The target was a DUF2203 domain-containing protein from bacteria.

Target sequence: MPRIFTLDEATTLLPRLREIMREMQEKRPALDHLREELLEMARTASGNGRLHEEGLRRKRREARTLAARLNALLAEVNGLGCELKGLEEGLIDFPAEREGRTIYLCWKLGEERIAYWHELDTGFAGRQPL

Starting minibinder sequence: SDDDEREAGRRAAAAIKGIFQIFRARNSGSEEAVRLGDHYYDLVELLSDEQKVRFLRAFERAAKEEGFDLDDDDASAKRFFDVLTRAFDEVLR

This is the structural model for those sequences.
Amino acid sequence: MPRIFTLDEATTLLPRLREIMREMQEKRPALDHLREELLEMARTASGNGRLHEEGLRRKRREARTLAARLNALLAEVNGLGCELKGLEEGLIDFPAEREGRTIYLCWKLGEERIAYWHELDTGFAGRQPL
Amino acid sequence: SDDDEREAGRRAAAAIKGIFQIFRARNSGSEEAVRLGDHYYDLVELLSDEQKVRFLRAFERAAKEEGFDLDDDDASAKRFFDVLTRAFDEVLR
Repeated sequence: MPRIFTLDEATTLLPRLREIMREMQEKRPALDHLREELLEMARTASGNGRLHEEGLRRKRREARTLAARLNALLAEVNGLGCELKGLEEGLIDFPAEREGRTIYLCWKLGEERIAYWHELDTGFAGRQPL
Repeated sequence: SDDDEREAGRRAAAAIKGIFQIFRARNSGSEEAVRLGDHYYDLVELLSDEQKVRFLRAFERAAKEEGFDLDDDDASAKRFFDVLTRAFDEVLR
């Protein structure tokens, strides 16, 4: 069953969510760069028929560590009952009740407080002031 | 929904695993081909569920465009790797 938040409940999570989101925003590009490097090593090996082992094990291990950490952080957001809608944009939705129906409280990393909501099907672009 | 994405990712992961199992079996006589194939598979495992779905679609499209079929008796390891690289380029850009 999805968690339904009051504004106050969602607000208490913001300090932790800021920490999670900033770490994910730092680590996701690092993983992307390592994956690009590992792919380039594969591309080179495909061209000359040999896979060079220098640094491969270290880069692979680092990539796995970053991926595992990012997965753990995302699981933490989901476990709190929030929905990460865009990491780069820093968008979090909180299921909530408004006038007898389910909506999303909408928060973007950098905003001091939760001040907006939107219908389930309109997303960030359709958000309205509380 | 998150549940739908996770289920689609699992199906994509299973399909991708099957592709690499076929490649590995057909190329078992070449240690270099097997090692490079394993490296590409390690890269797939670093992808998210969403990215795995996109990767599978990109792989299938690239294979079709190249006329590549892993089950053909004359499927070459190099062509397989070229198709894989094209699929990764699409997903990681």

All structures and binding effects described here were computed, not observed experimentally.

## Round 1: D89E

Binder D89, on helix 4, formed a salt bridge with target R43. With D89E, predicted binding came out about equal to that of the starting sequence, which remained the working design. Glutamate made the same salt bridge, suggesting that the charge mattered more than side-chain length.

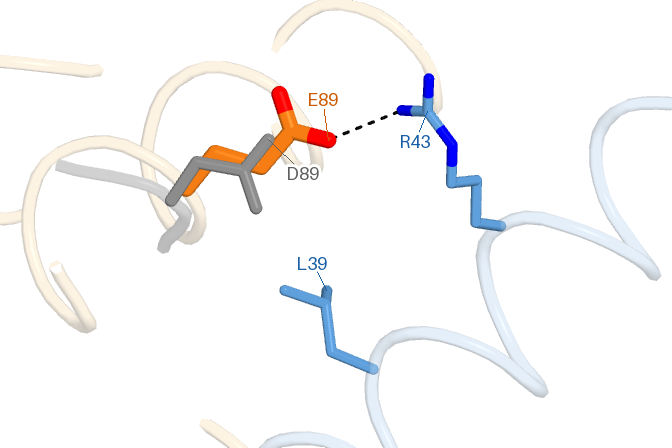
D89E beside target L39 and R43, with the old side chain gray, the new one orange and target residues blue. These views use one predicted model apiece and draw its polar contacts as dashes; the text goes by what most predictions agree on, which may be fewer bonds.

## Round 2: H39K/L46M/F88M

Binder H39 hydrogen-bonded to the backbone of target L38 and lay against L38, A42, L51 and L56. Binder L46 contacted target R35, A63 and R64, and F88 rested on target L39. Relative to the working design, predicted binding deteriorated sharply. The variant could not be placed reliably, so no single mutation could be blamed, although lysine may have fitted the largely nonpolar histidine site poorly.

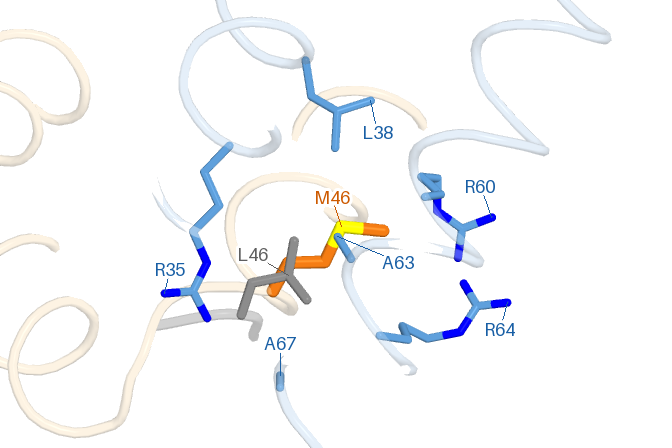
L46M with target R35, L38, R60, A63, R64 and A67.

## Round 3: R35D/F81V/F88Y

Binder R35 grazed target L51 and E53, F81 grazed target S46, and F88 sat against target L39. Where R35D/F81V/F88Y was made, modelled affinity fell steeply, and the binding geometry was uncertain. Repulsion between aspartate and target E53 was one possible cause; disturbed packing around helix 4 was another.

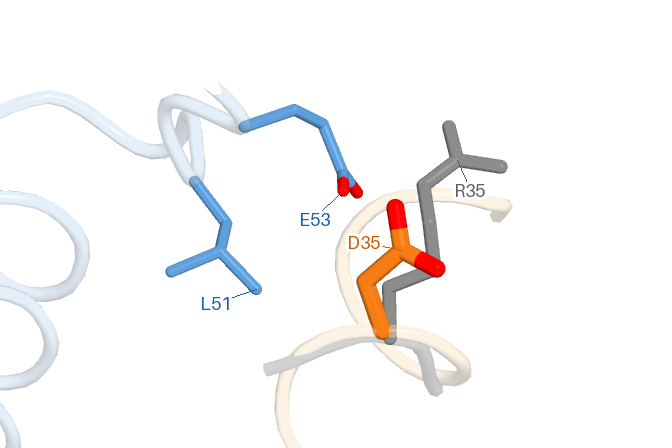
R35D near target L51 and E53, with the variant laid onto the earlier design's pose.

## Round 4: F81M

Binder F81 made only marginal contact with target S46. With F81M alone, predicted binding came out weaker than for the working design, and no dependable arrangement of the complex emerged. So light a contact hardly explained the loss; the ring may instead have supported the binder's own fold.

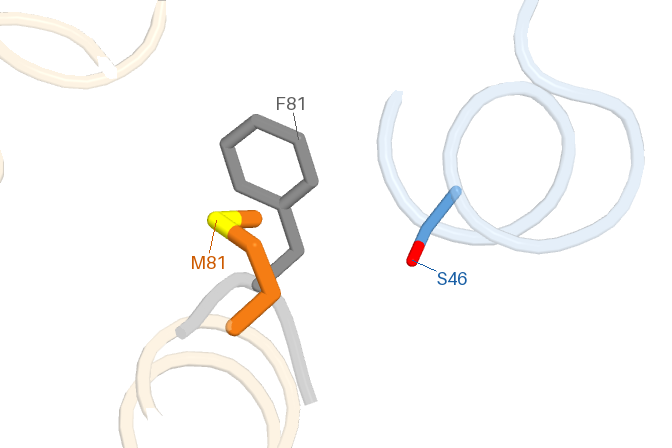
F81M near target S46, with the variant superimposed on the earlier design's pose.

## Round 5: L43I/D73E/L92F

Binder L43 lay against target L38 and L39, and L92 against target R35, while loop residue D73 had no consistent partner on the target. Predicted binding improved, and this variant became the working design. I43 and F92 kept the same partners, and E73 stayed unengaged. The reshaped hydrophobic side chains may have fitted more closely, but the contacts did not reveal which mutation helped.

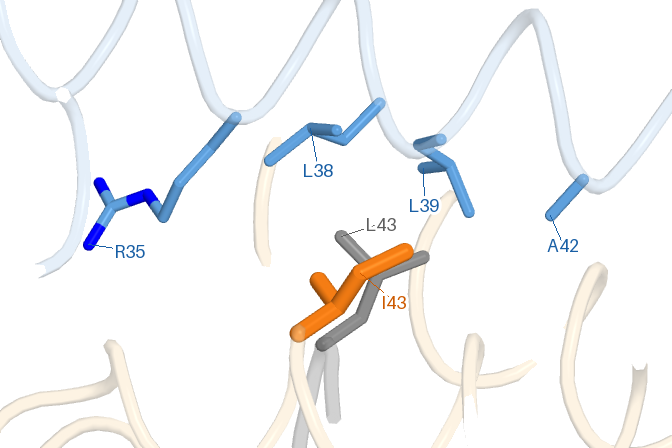
L43I with target R35, L38, L39 and A42.

## Round 6: Q51E

Binder Q51, on helix 3, had initially hydrogen-bonded to target R35 but now only brushed target R28. Where Q51E was made, computed affinity climbed substantially, and the mutation was carried forward. E51 formed salt bridges with both arginines, and the backbone of binder L46 regained a hydrogen bond to target R35. Glutamate resembles glutamine in size, so the gain most likely came from placing a negative charge beside two positive ones.

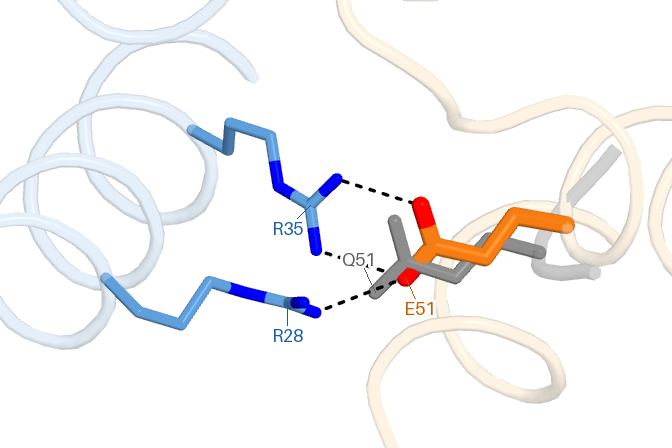
Q51E with target R28 and R35.

## Round 7: E32L

Binder E32, on helix 2, lightly touched target loop residues G49 and R50. With E32L, binding was predicted to be weaker than for the working design. Leucine settled against target G49, and binder Y40 gained contact with target L39. The added packing perhaps failed to offset the loss of a loose electrostatic attraction to target R50.

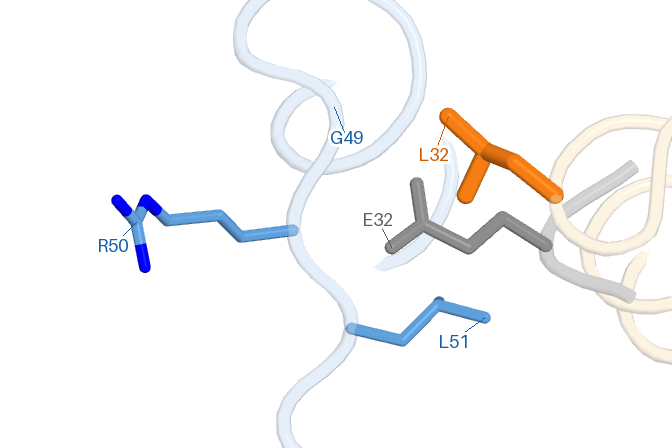
E32L beside target G49, R50 and L51.

## Round 8: F81I/F88Y

On helix 4, binder F81 skimmed target S46 and F88 contacted target L39. Modelled binding deteriorated markedly with F81I/F88Y. Both replacements kept those contacts, while binder E45 gained a salt bridge with target R64 and binder L36 lost target A45. These shifts did not clearly explain so large a drop. A tyrosine hydroxyl in a nonpolar environment or poorer internal packing at position 81 could have contributed.

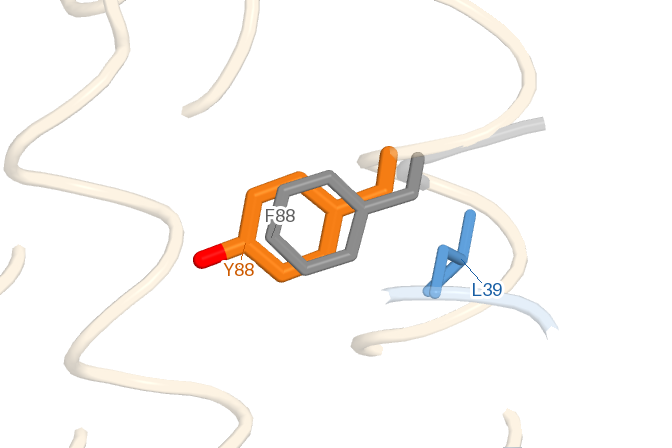
F88Y against target L39.

## Round 9: Y40W/F88M/F92Q

Binder Y40 touched target A42, F88 touched target L39, and F92 spanned target R35 and L39. Where these three mutations were made, predicted affinity dropped far below that of the working design.

W40 added contact with target L39 and a hydrogen bond to target S46, and M88 kept its partner, but Q92 only grazed target L39 and R43. Binder L36 lost target A42 and S46, and E51 lost its bridge to target R28. The bulky tryptophan may have displaced helix 2, while glutamine probably gave up useful hydrophobic contact.

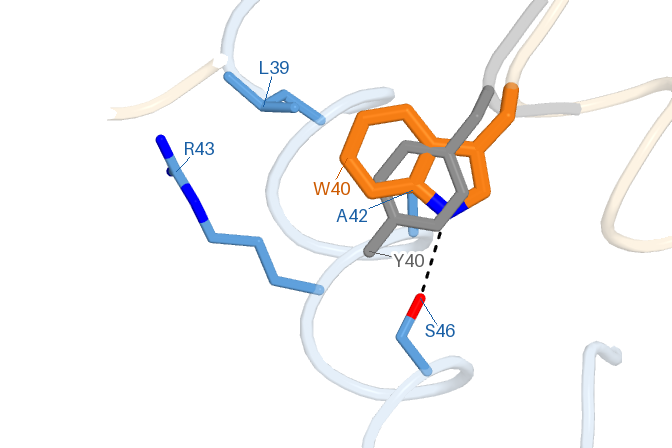
Y40W with target L39, A42, R43 and S46.

## Round 10: F92M

Binder F92, lying across target R35 and L39, was next changed alone. With F92M, predicted binding came out about equal, and the working design kept phenylalanine. Methionine retained both partners and reached target E36, although binder D42 lost its packing against target R60. A flexible hydrophobic side chain apparently served as well as a ring here.

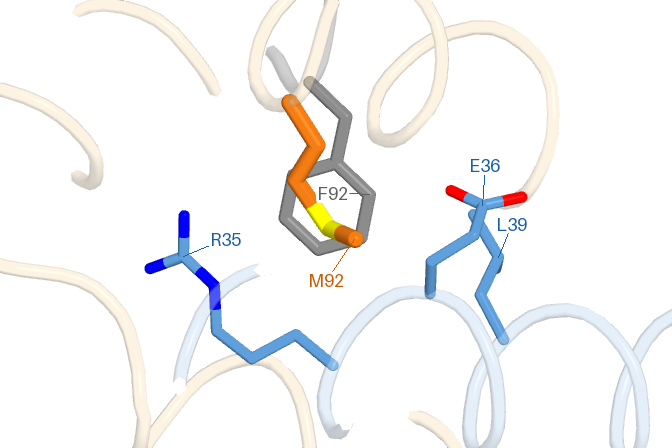
F92M with target R35, E36 and L39.

## Round 11: R6T/E51Q

Binder R6, on helix 1, had no lasting target contact, whereas E51 bridged target R28 and R35. Relative to the working design, computed binding deteriorated severely. T6 remained unengaged, Q51 made only a hydrogen bond to target R35, and binder L46 lost its backbone hydrogen bond to that arginine. Because this mirrored round 6, the lost negative charge was the likely cause, though R6T was not tested separately.

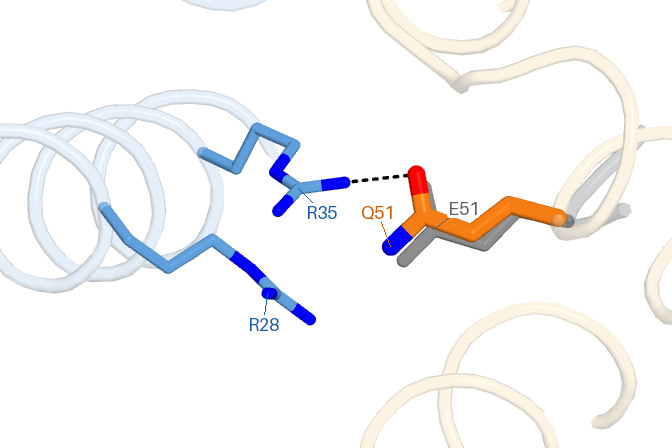
E51Q with target R28 and R35.

## Round 12: D2P/R35K

Binder D2 brushed target N78, and binder R35 by now formed a salt bridge with target E53. Where D2P/R35K was made, predicted affinity climbed, and both mutations entered the working design. P2 rested against target N78, and K35 preserved the salt bridge. Proline, often well tolerated at the start of a helix, may have added useful packing, but its effect could not be separated from that of lysine.

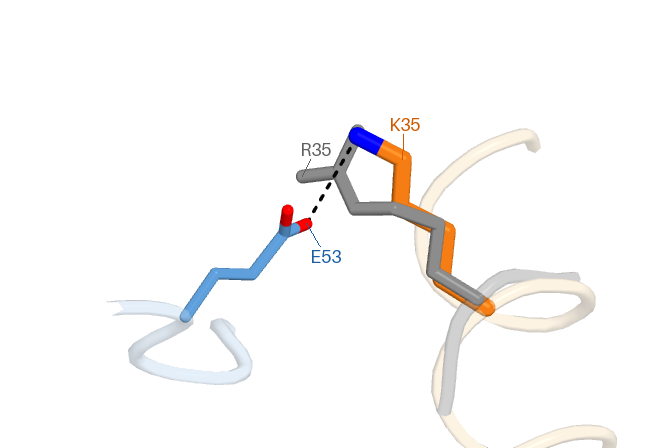
R35K beside target E53.

## Round 13: L36G/L47Y

Binder L36 covered target A42, A45 and S46, while loop residue L47 just reached target R35. With L36G/L47Y, predicted binding came out far weaker, and the binder's position was unresolved. Glycine would leave those small target residues uncovered and could destabilize helix 2, although the larger tyrosine might also have interfered.

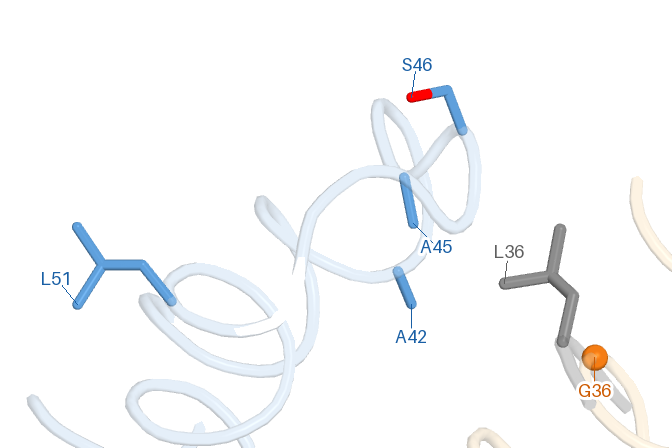
L36G with target A42, A45, S46 and L51.

## Round 14: H39E/D89R/F92Q

Binder H39 held its site beside target L38 and now also hydrogen-bonded to target R60. Binder D89 paired with target R43, and F92 contacted target R35 and L39. Predicted binding deteriorated greatly with these mutations, and no new contacts could be assigned with confidence. Plausible penalties included a partly buried charge at position 39, repulsion between R89 and target R43, and lost hydrophobic packing at position 92.

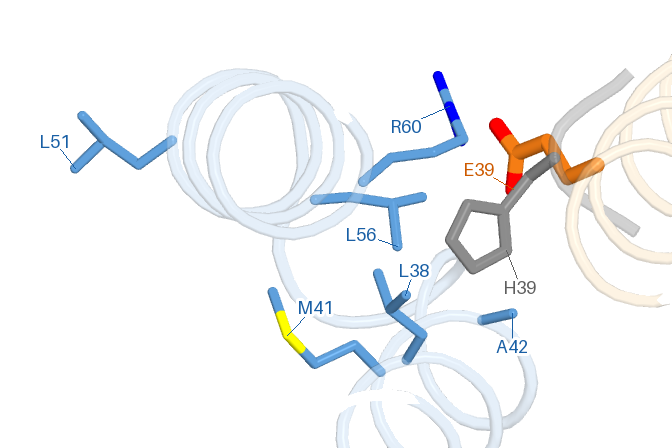
H39E amid target L38, M41, A42, L51, L56 and R60.

## Round 15: E32V/K78S

Binder E32 skirted target G49 and R50, and K78, on helix 4, leaned on target S46. Where E32V/K78S was made, modelled affinity fell sharply. V32 only grazed target G49, S78 made no persistent contact, and binder H39 lost both its packing with target L51 and its hydrogen bond to target R60. These peripheral changes may therefore have loosened the center of the interface, with valine's low helix propensity a possible factor.

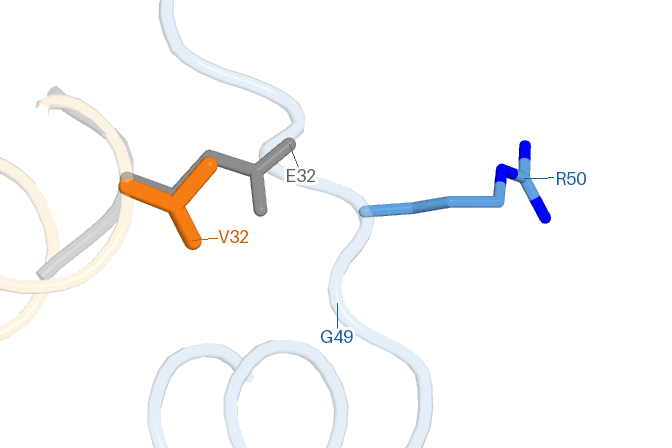
E32V near target G49 and R50.

## Round 16: E32Q/L36F/L46Y

Binder E32 bordered target G49 and R50, and L36 covered target A42, A45 and S46. Binder L46 sat among target R35, A63 and R64. With E32Q/L36F/L46Y, computed binding came out much weaker than for the working design, and the complex had no reliable geometry. The aromatic rings may have been too large for the leucine sites, though position 32 also lost its charge.

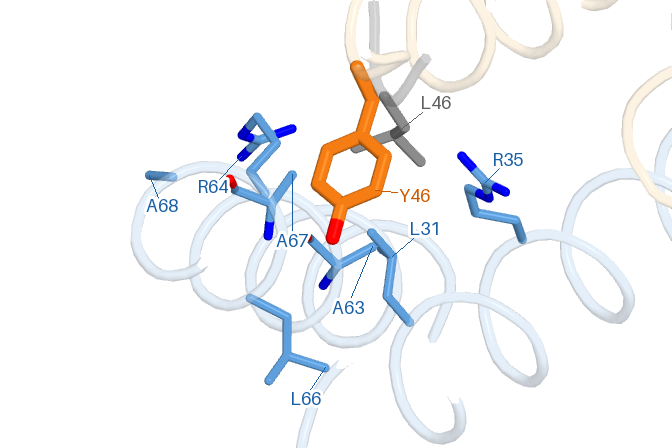
L46Y near target L31, R35, A63, R64 and A67, with the variant overlaid on the earlier design's pose.

## Round 17: E32D/L46E/F92L

Binder E32 lay at the edge of target G49 and R50, L46 contacted target R35, A63 and R64, and F92 contacted target R35 and L39. Predicted binding deteriorated steeply, and the variant's placement was uncertain. Leucine had been tolerated at position 92 in the starting design, making the other mutations likelier causes. Despite the nearby arginines, position 46 may have needed nonpolar packing more than a negative charge.

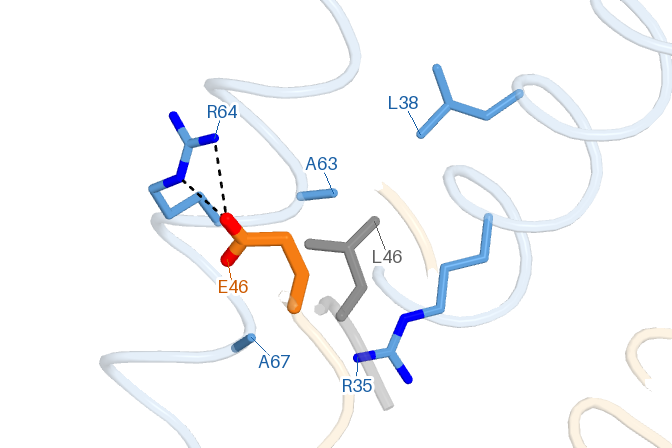
L46E with target R35, L38, A63, R64 and A67.

## Round 18: Y40L/F81R

Binder Y40 rested on target A42, and F81 scarcely reached target S46. Where Y40L/F81R was made, predicted affinity declined. The new residues kept those contacts, but binder L36 lost target A45 and S46, and K78 also lost target S46. One or both aromatic residues may have helped hold neighboring side chains in place.

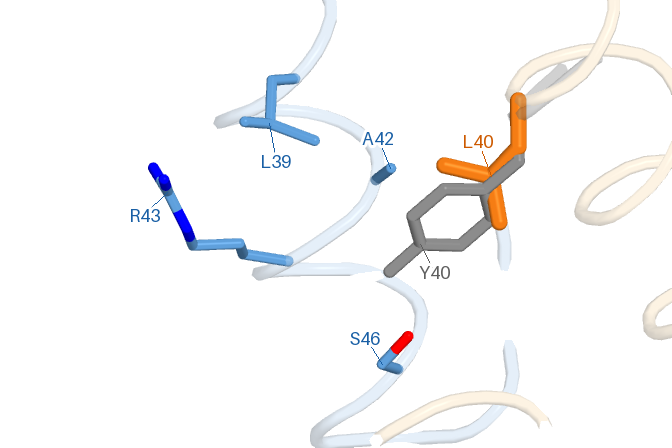
Y40L with target L39, A42, R43 and S46.

## Final design and predicted preferences

The best design carried D2P/R35K/L43I/Q51E/D73E/L92F and was predicted to bind far better than the start, with a confidently modelled interface.

Final sequence: SPDDEREAGRRAAAAIKGIFQIFRARNSGSEEAVKLGDHYYDIVELLSDEEKVRFLRAFERAAKEEGFDLDDEDASAKRFFDVLTRAFDEVFR

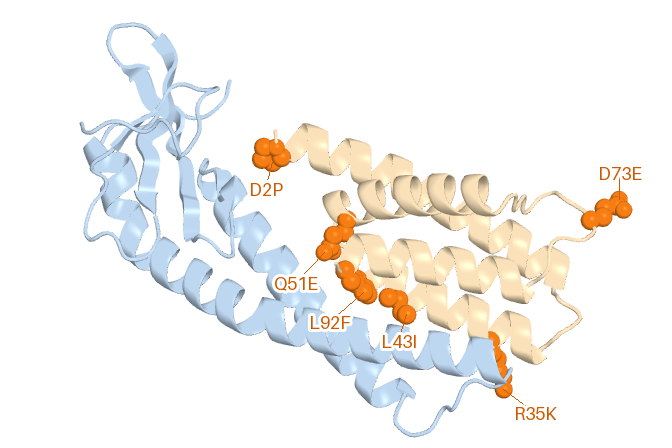
The final complex, with the target pale blue, the binder pale orange and side chains that differ from the start as orange spheres.

The predictions favored a hydrophobic center bordered by complementary charges. On binder helix 2, medium-sized aliphatic residues at 36, 43 and 46, together with Y40 and the hydrogen-bonding H39, covered the target surface around L38, L39, A42 and A63. Helix 4 added F88 against target L39 and a hydrophobic residue at 92, where phenylalanine and methionine performed alike.

The clearest single gain came from binder E51 pairing with target R28 and R35. The favored design also matched D42 to target R60, K35 to target E53, and an acidic residue at 89 to target R43, while P2 and K78 supplied peripheral packing.

The predictions disfavored neutralizing binder E51 and replacing E32 or F81, even though the latter two made little direct contact. Variants with glycine or phenylalanine at 36, lysine or glutamate at 39, glutamine at 92, or replacements for Y40, L46, K78 or F88 also fared worse, although those mutations were examined only in combinations.